A binder for this Post-SET domain-containing protein from Actinomycetota has to cover a surface of mixed chemistry. Valine, leucine and phenylalanine side chains lie along a helix among charged and polar neighbors, and a nearby loop offers backbone groups for hydrogen bonding. The problem is to bury the nonpolar parts without crowding them or leaving polar groups stranded.

The target sequence is MSERERRIGLNEAVFREVNEHVESLSQGTDALSIVCECGELSCTERLFVSPAKYEAVRAHAALFLVAPGHVAADVEDVVERSDGFEIVRKHEGEAQQIAEETDPRR

The starting binder, a helical miniprotein of 63 residues, is MSKEKIKKAYKKLLKRLIKMLGGEDDEDEIENFELKGENEEDMEDEVIEVIRRILKKKNKKKR

Here is the predicted structure of the unmutated complex.
Amino acid sequence: MSERERRIGLNEAVFREVNEHVESLSQGTDALSIVCECGELSCTERLFVSPAKYEAVRAHAALFLVAPGHVAADVEDVVERSDGFEIVRKHEGEAQQIAEETDPRR
Amino acid sequence: MSKEKIKKAYKKLLKRLIKMLGGEDDEDEIENFELKGENEEDMEDEVIEVIRRILKKKNKKKR
């Protein structure tokens, strides 16, 4: 359980880093084409998120953007459902700690 | 933003991610990998596929 939780958290952190580069390189864009941050390596989903929404998510280390239904309910909760993506929050404790330790904006 | 600048930025990202994952042995694969995309989205897809391959490779090598 702890190993799975850490693996998922690291994968999500990796794709969060990718999305940070996508956001930084696409300045002036009305919608970002980012990757799903669900941590599933077979996932190829792209999400279309406004820069403002993306920044709001990145303001909190425990929030991630996933494709609809891609929540890992054992480690995170869906806190917002939008057309084409969901925002999830890591559970308090080890999952949140991993998200905070890998936060690209810390 | 120029294609060359974007390619350089993504190569930097790949190197940083390799370090984060503790897989410095894979740096040579990143140095030899060339981004061939014609636009920003294609280059992003190439980077993402490389990252997936690296992560899958790490999972297979776990003892």

Every structure here is a computed model, and every verdict on binding is a prediction drawn from the modeled interface, not a measurement.

At the start, the binder's first helix lies along the target from Val14 to Leu25. Its third helix reaches target Phe15, Val22, Val35, Arg46 and the loop from Leu41 to Thr44. This binder is the initial working design, and each new design is made from and compared with the working design of the moment.

The first design combines Y10F, E44L and I51W, and it is disfavored by the calculation. Beforehand, binder Tyr10 rests on target Leu25, binder Glu44 touches target Val22 and pairs with Arg46, and binder Ile51 sits against target Phe15. The variant cannot be placed reliably, so its contacts are unknown. Tryptophan may be too bulky beside Phe15, but the three swaps are not separated here.

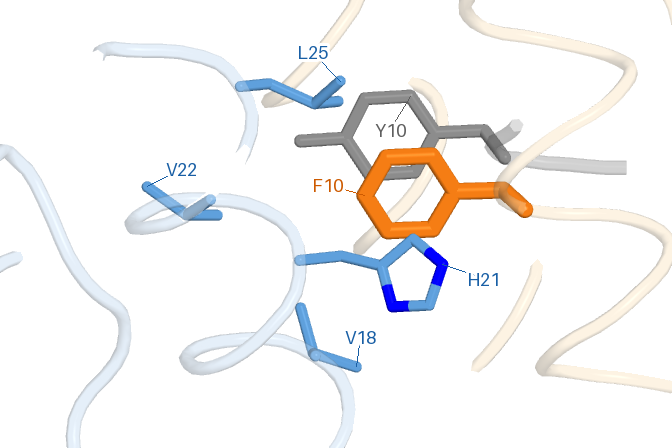
Y10F is laid onto the earlier pose near target Val18, His21, Val22 and Leu25, with the old side chain gray, the new one orange and target residues blue. Dashes in these pictures mark polar contacts in a single prediction; the discussion ignores those that don't recur across predictions.

K5E leaves the prediction essentially unchanged. Neither lysine nor glutamate holds a steady contact at this position in the first helix, which probably explains why reversing the charge matters so little. The starting binder remains the working design.

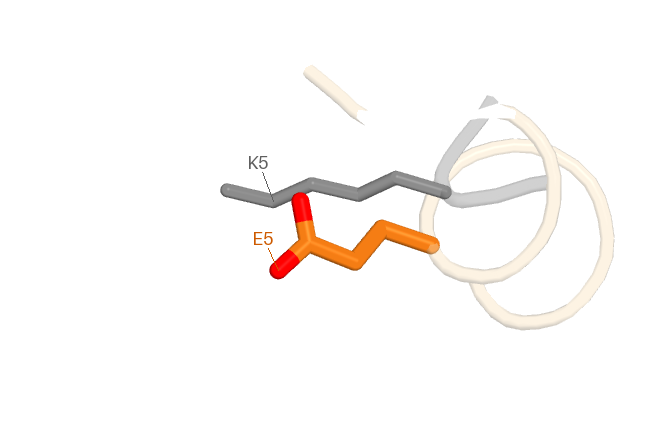
K5E is shown, with no target residue near enough to draw.

For I48M, L55Y and K56P together, the predicted effect is strongly negative. All three lie in the third helix, where Ile48 meets target Val35, Leu55 fits among target Val14, Phe15 and Leu41, and Lys56 lies against that same Leu41. No dependable pose emerges afterward. Tyrosine adds bulk and a hydroxyl to a nonpolar site, and proline tends to break helices, so either could contribute, and methionine cannot be excluded.

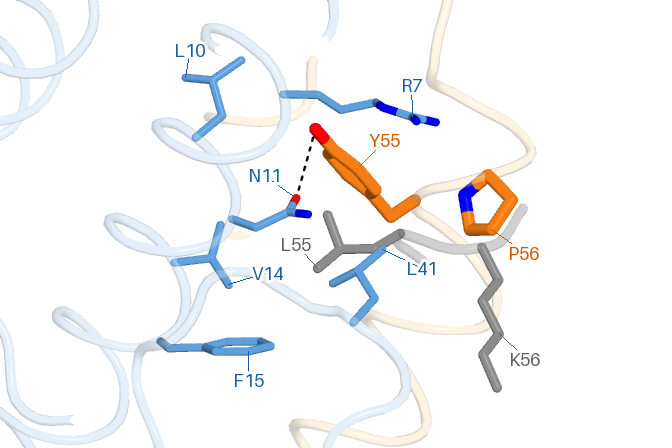
L55Y and K56P appear with target Arg7, Leu10, Asn11, Val14, Phe15 and Leu41.

The pair E40Y and E41A is neutral in the calculation and is set aside. Binder Glu40 only grazes target Val22, Leu25 and Ser26, while Glu41 brushes target Ser33 and Arg46. Neither replacement settles on the target, so little appears to be lost or gained.

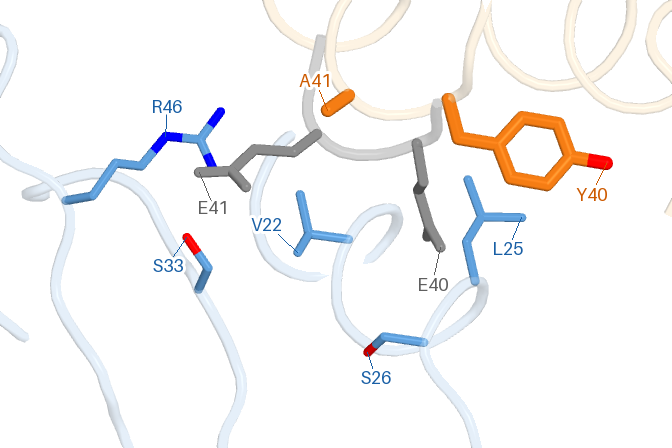
E40Y and E41A are shown near target Val22, Leu25, Ser26, Ser33 and Arg46.

L55H alone is expected to hurt badly. The leucine that nestles among target Val14, Phe15 and Leu41 becomes a flat, polar ring, and the model no longer finds a convincing placement. Together with the tyrosine design, this suggests that the site prefers an aliphatic side chain to a ring carrying polar atoms. Leu55 stays.

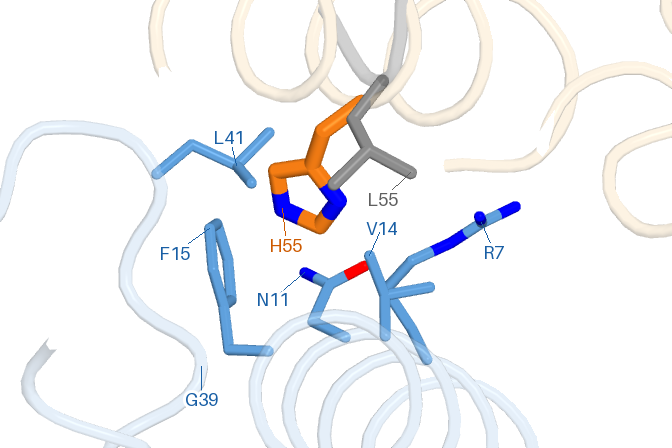
L55H is superimposed on the earlier pose among target Arg7, Asn11, Val14, Phe15 and Leu41.

The calculation favors D26L with N59H. Position 26, in the second helix, has no steady target contact with either residue. In the third helix, Asn59 barely reaches target Arg7 and Leu41, whereas His59 lies against target Arg7 and Asn11 and hydrogen bonds to Asn11. A ring that can both pack and hydrogen bond suits this polar patch. Binder Met20, Leu55 and Lys58 also gain contact with target Val14, Asn11 and Leu10, respectively. Histidine offers the more visible explanation, although neither swap is tested alone. Both enter the working design.

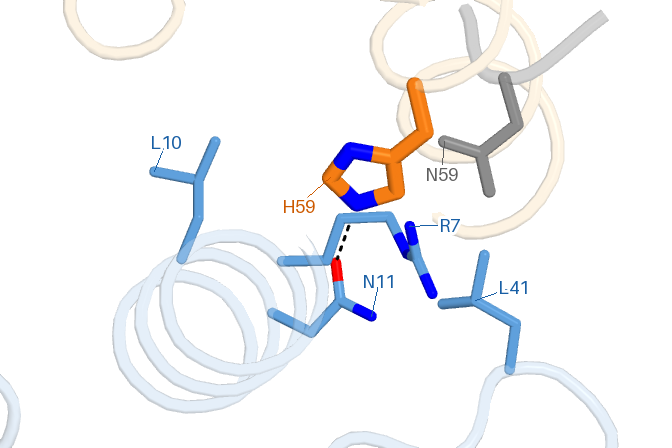
N59H is shown with target Arg7, Leu10, Asn11 and Leu41.

Y10F with R52K makes no appreciable predicted difference. Binder Phe10 covers target His21 and Leu25 just as tyrosine now does, so the hydroxyl seems dispensable. Binder Lys52 keeps arginine's hydrogen bonds to the backbone of target Leu41 and Cys43, and its chain lies against Phe15 and Leu41. Neither swap is kept.

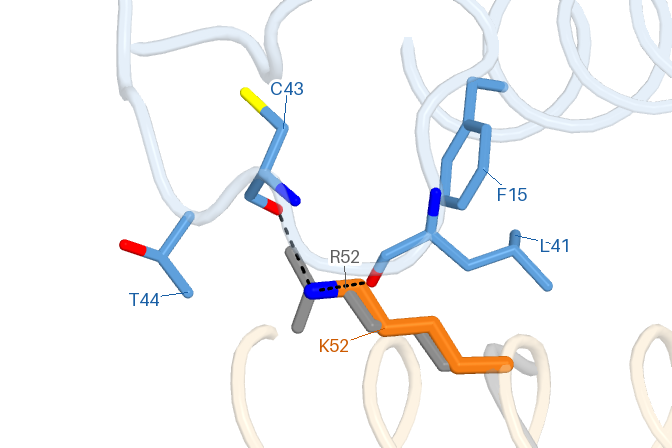
R52K appears beside target Phe15, Leu41, Cys43 and Thr44.

The predicted effect of R63N is negligible. The binder's terminal arginine only skims target Glu3, and asparagine makes no lasting contact. Opposite charges that seldom meet probably contribute little.

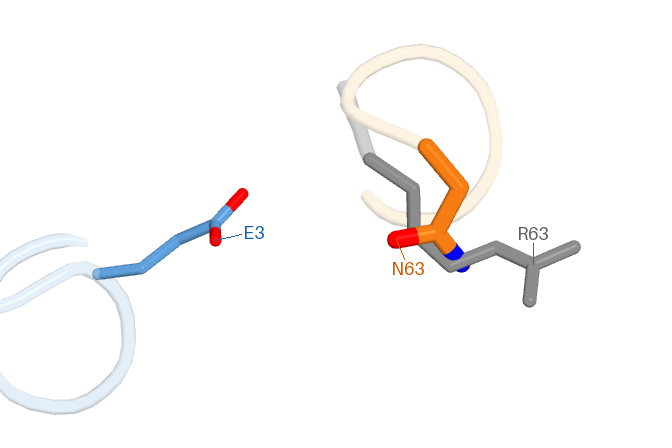
R63N is shown with target Glu3.

D45Q is also neutral in the calculation, even though it removes the salt bridge between binder Asp45 and target Arg46 and supplies no steady contact in its place. Water competes well for charged groups, which may leave this pair with little net value. The working design retains aspartate.

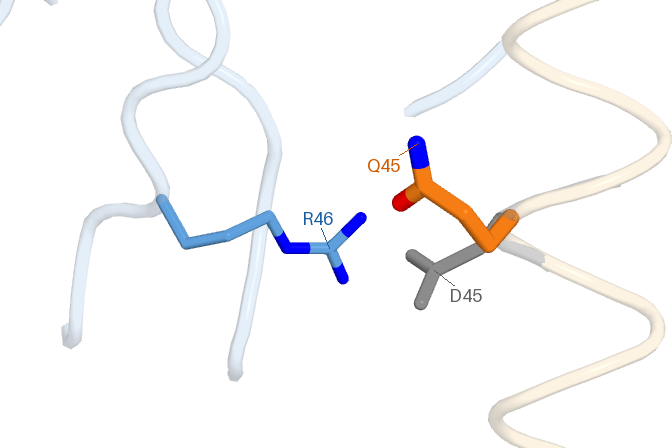
D45Q is shown with target Arg46.

Combining M1P, E44L and K56R is expected to help. At the binder's tip, Met1 on target Leu25 gives way to Pro1 on target Gln27. Binder Leu44 trades glutamate's salt bridge with target Arg46 for nonpolar contact with Val22. Binder Arg56 still lies on target Leu41 and adds a hydrogen bond to its backbone. Elsewhere, binder Ala9 comes onto target Leu25. The credit cannot be divided, but E44L, also present in the first design, is evidently acceptable in this company. All three swaps are carried forward.

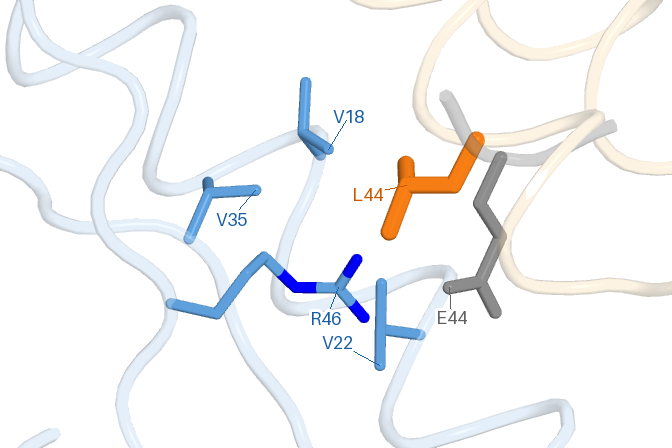
E44L is shown among target Val18, Val22, Val35 and Arg46.

R52K on its own leaves the calculated standing where it was. Lysine again bonds to the backbone of target Leu41 and Cys43 while touching Phe15 and Leu41. Backbone carbonyls can accept hydrogen bonds from either basic side chain, a likely reason for the tolerance. Arg52 remains.

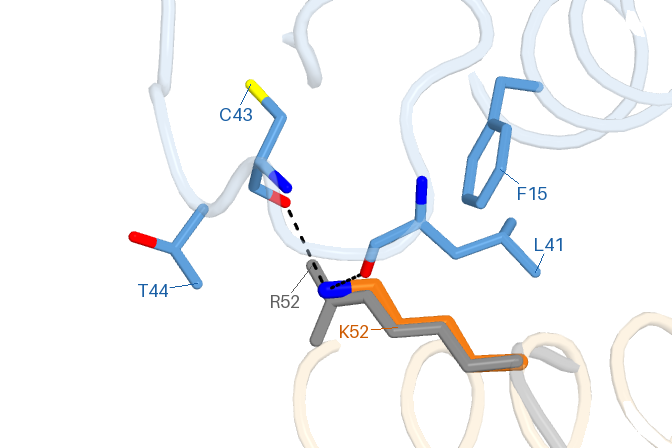
R52K is drawn with target Phe15, Leu41, Cys43 and Thr44.

A9V has a positive predicted effect. In the first helix, alanine reaches only target Leu25, while valine spans His21 and Leu25, and binder Ile6 joins it on Leu25. The extra methyl groups appear to fill space over this patch without crowding it. Val9 joins the working design.

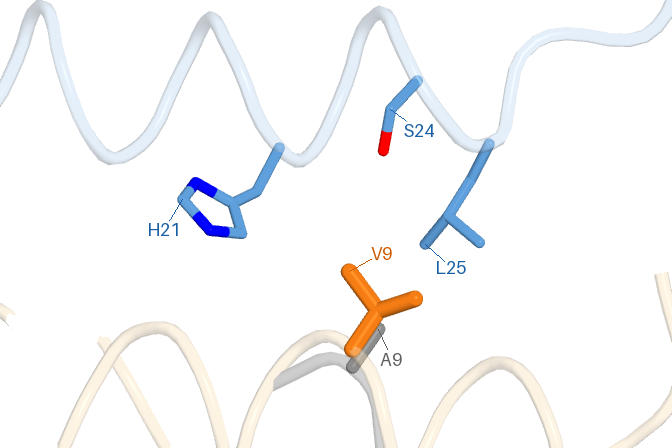
A9V is shown next to target His21, Ser24 and Leu25.

L17V, farther along the same helix, is favored by the calculation and adopted. Binder Leu17 touches target Val14 and Glu17, and the shorter valine keeps only Val14. Meanwhile binder Met20 gains contact with target Ala13, Val14 and Thr102, although binder Leu21 and Lys58 leave target Leu10. The smaller side chain may let the neighboring methionine settle more closely, so a swap can be worth more than its own contacts suggest.

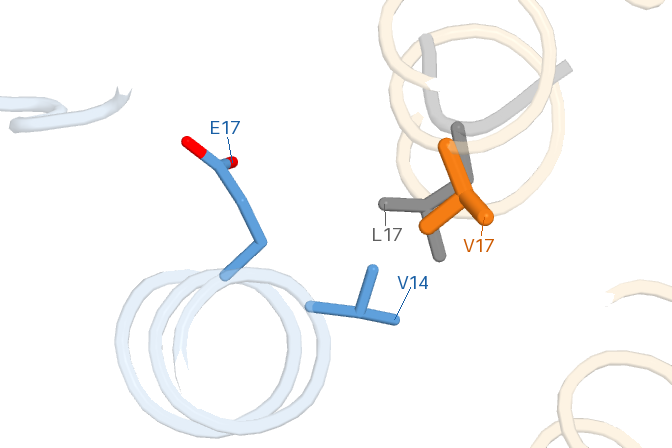
L17V is shown with target Val14 and Glu17.

In this new background, R52K is once more neither favored nor disfavored. The hydrogen bonds to the backbone of target Leu41 and Cys43 persist, and lysine's added contact with Phe15 and Leu41 brings no predicted advantage. The working design keeps arginine.

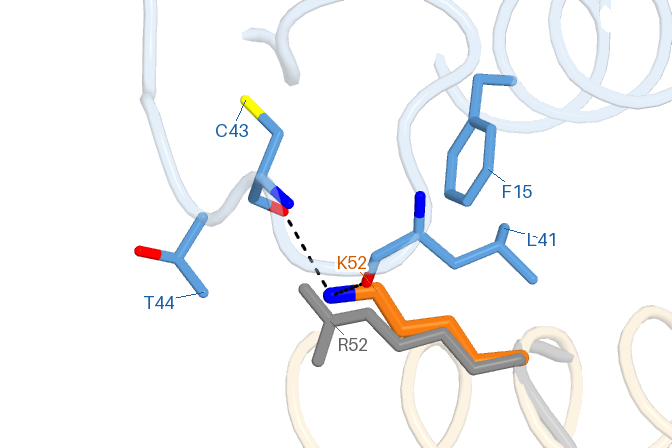
R52K is seen against target Phe15, Leu41, Cys43 and Thr44.

L13R, E40D and R56I together are strongly disfavored. Binder Leu13 lies over target Glu17, Val18 and His21. Arginine forms a salt bridge with Glu17 and touches Glu20 and His21, but abandons Val18. Binder Asp40 loses glutamate's contact with target Leu25, and Ile56 scarcely reaches target Leu41. Binder Lys5, Val9 and Tyr10 all come off Leu25 too, despite some new contacts elsewhere. No single swap can be blamed, but the new charge pair apparently fails to repay the lost nonpolar cover.

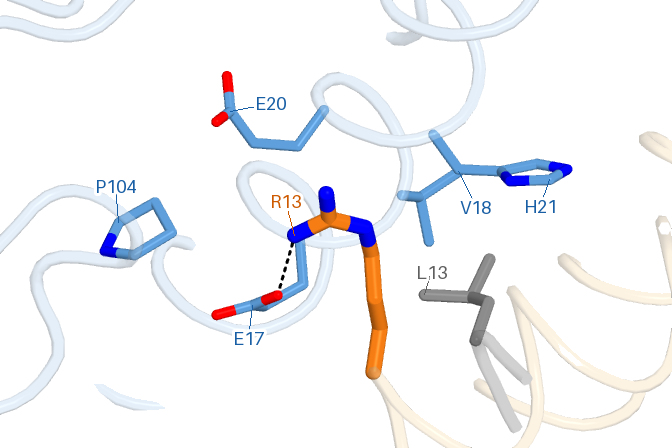
L13R is shown with target Glu17, Val18, Glu20, His21 and Pro104.

K12E is predicted to make little difference and is not retained. Lysine and glutamate alike only brush target His21, so this position in the first helix seems too peripheral for its charge to matter.

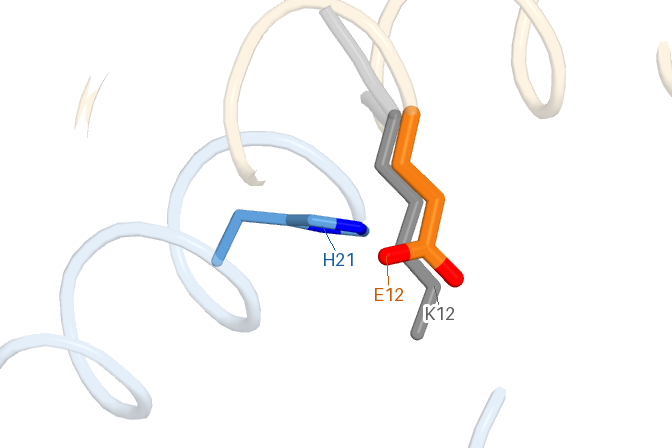
K12E is shown near target His21.

E24G is expected to help, and it enters the working design. This binder loop position has no steady target contact before or after, and the only other change is that binder Pro1 leaves target Leu25. The contacts do not explain the gain. Glycine might ease the turn between helices, but that is conjecture.

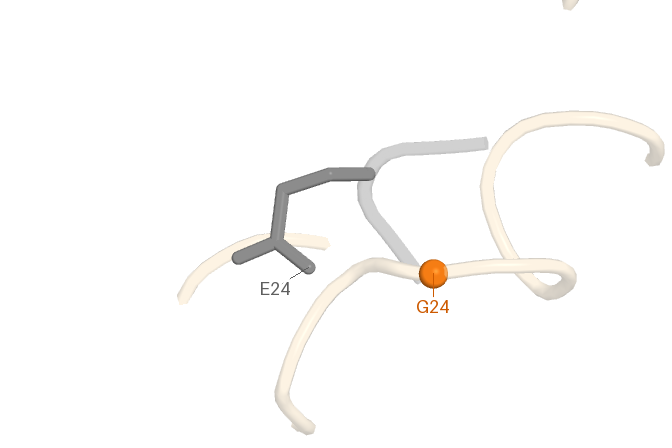
E24G is shown, with no target residue within drawing range.

With K5E and R63N, the prediction holds level. Binder Lys5 by now rests on target Leu25, a contact that glutamate gives up, while position 63 stays free of the target. Binder Pro1 picks up target Leu25 and Gln27, and the bridge from binder Asp45 to target Arg46 lapses. These peripheral changes seem minor or offsetting, and neither swap is kept.

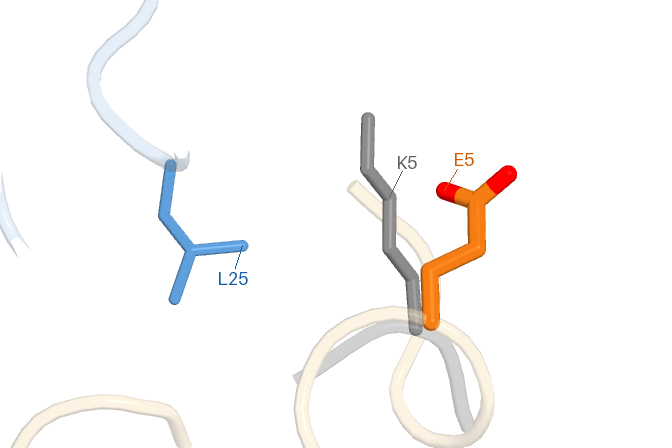
K5E is shown beside target Leu25.

The best design overall carries M1P, A9V, L17V, E24G, D26L, E44L, K56R and N59H. The calculation favors it over the starting binder by a wide margin and models its interface with confidence.

Its sequence is PSKEKIKKVYKKLLKRVIKMLGGGDLEDEIENFELKGENEEDMLDEVIEVIRRILRKKHKKKR

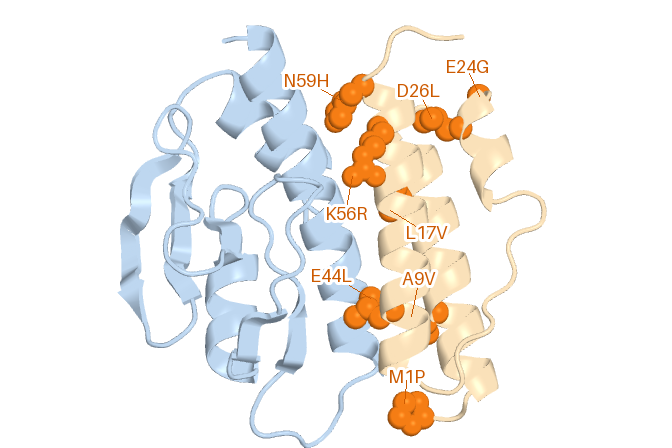
The final complex shows the target in pale blue and the binder in pale orange, with side chains that differ from the start as orange spheres.

The predictions favor a binder that covers this target's nonpolar patches with closely fitted side chains from two helices. On the first helix, Ile6, Val9 and an aromatic residue at position 10 cover target Leu25, Leu13 covers target Val18 and His21, and a compact Val17 shares target Val14 with Met20 and Leu21. On the third, Leu44, Ile48 and Ile51 meet target Val22, Val35 and Phe15, respectively, and Leu55 fits among Val14, Phe15 and Leu41. Polar groups serve where they have a definite partner: arginine or lysine at binder position 52 for the backbone of target Leu41 and Cys43, histidine at 59 for target Asn11, and Arg16 for target Glu17. The salt bridge to target Arg46 appears optional, and charge at binder positions 5, 12 and 63 matters little.

The clearest thing to avoid is a polar ring at binder position 55. Tryptophan at 51, arginine at 13, and proline or isoleucine at 56 also deserve caution, although each is disfavored only alongside other swaps.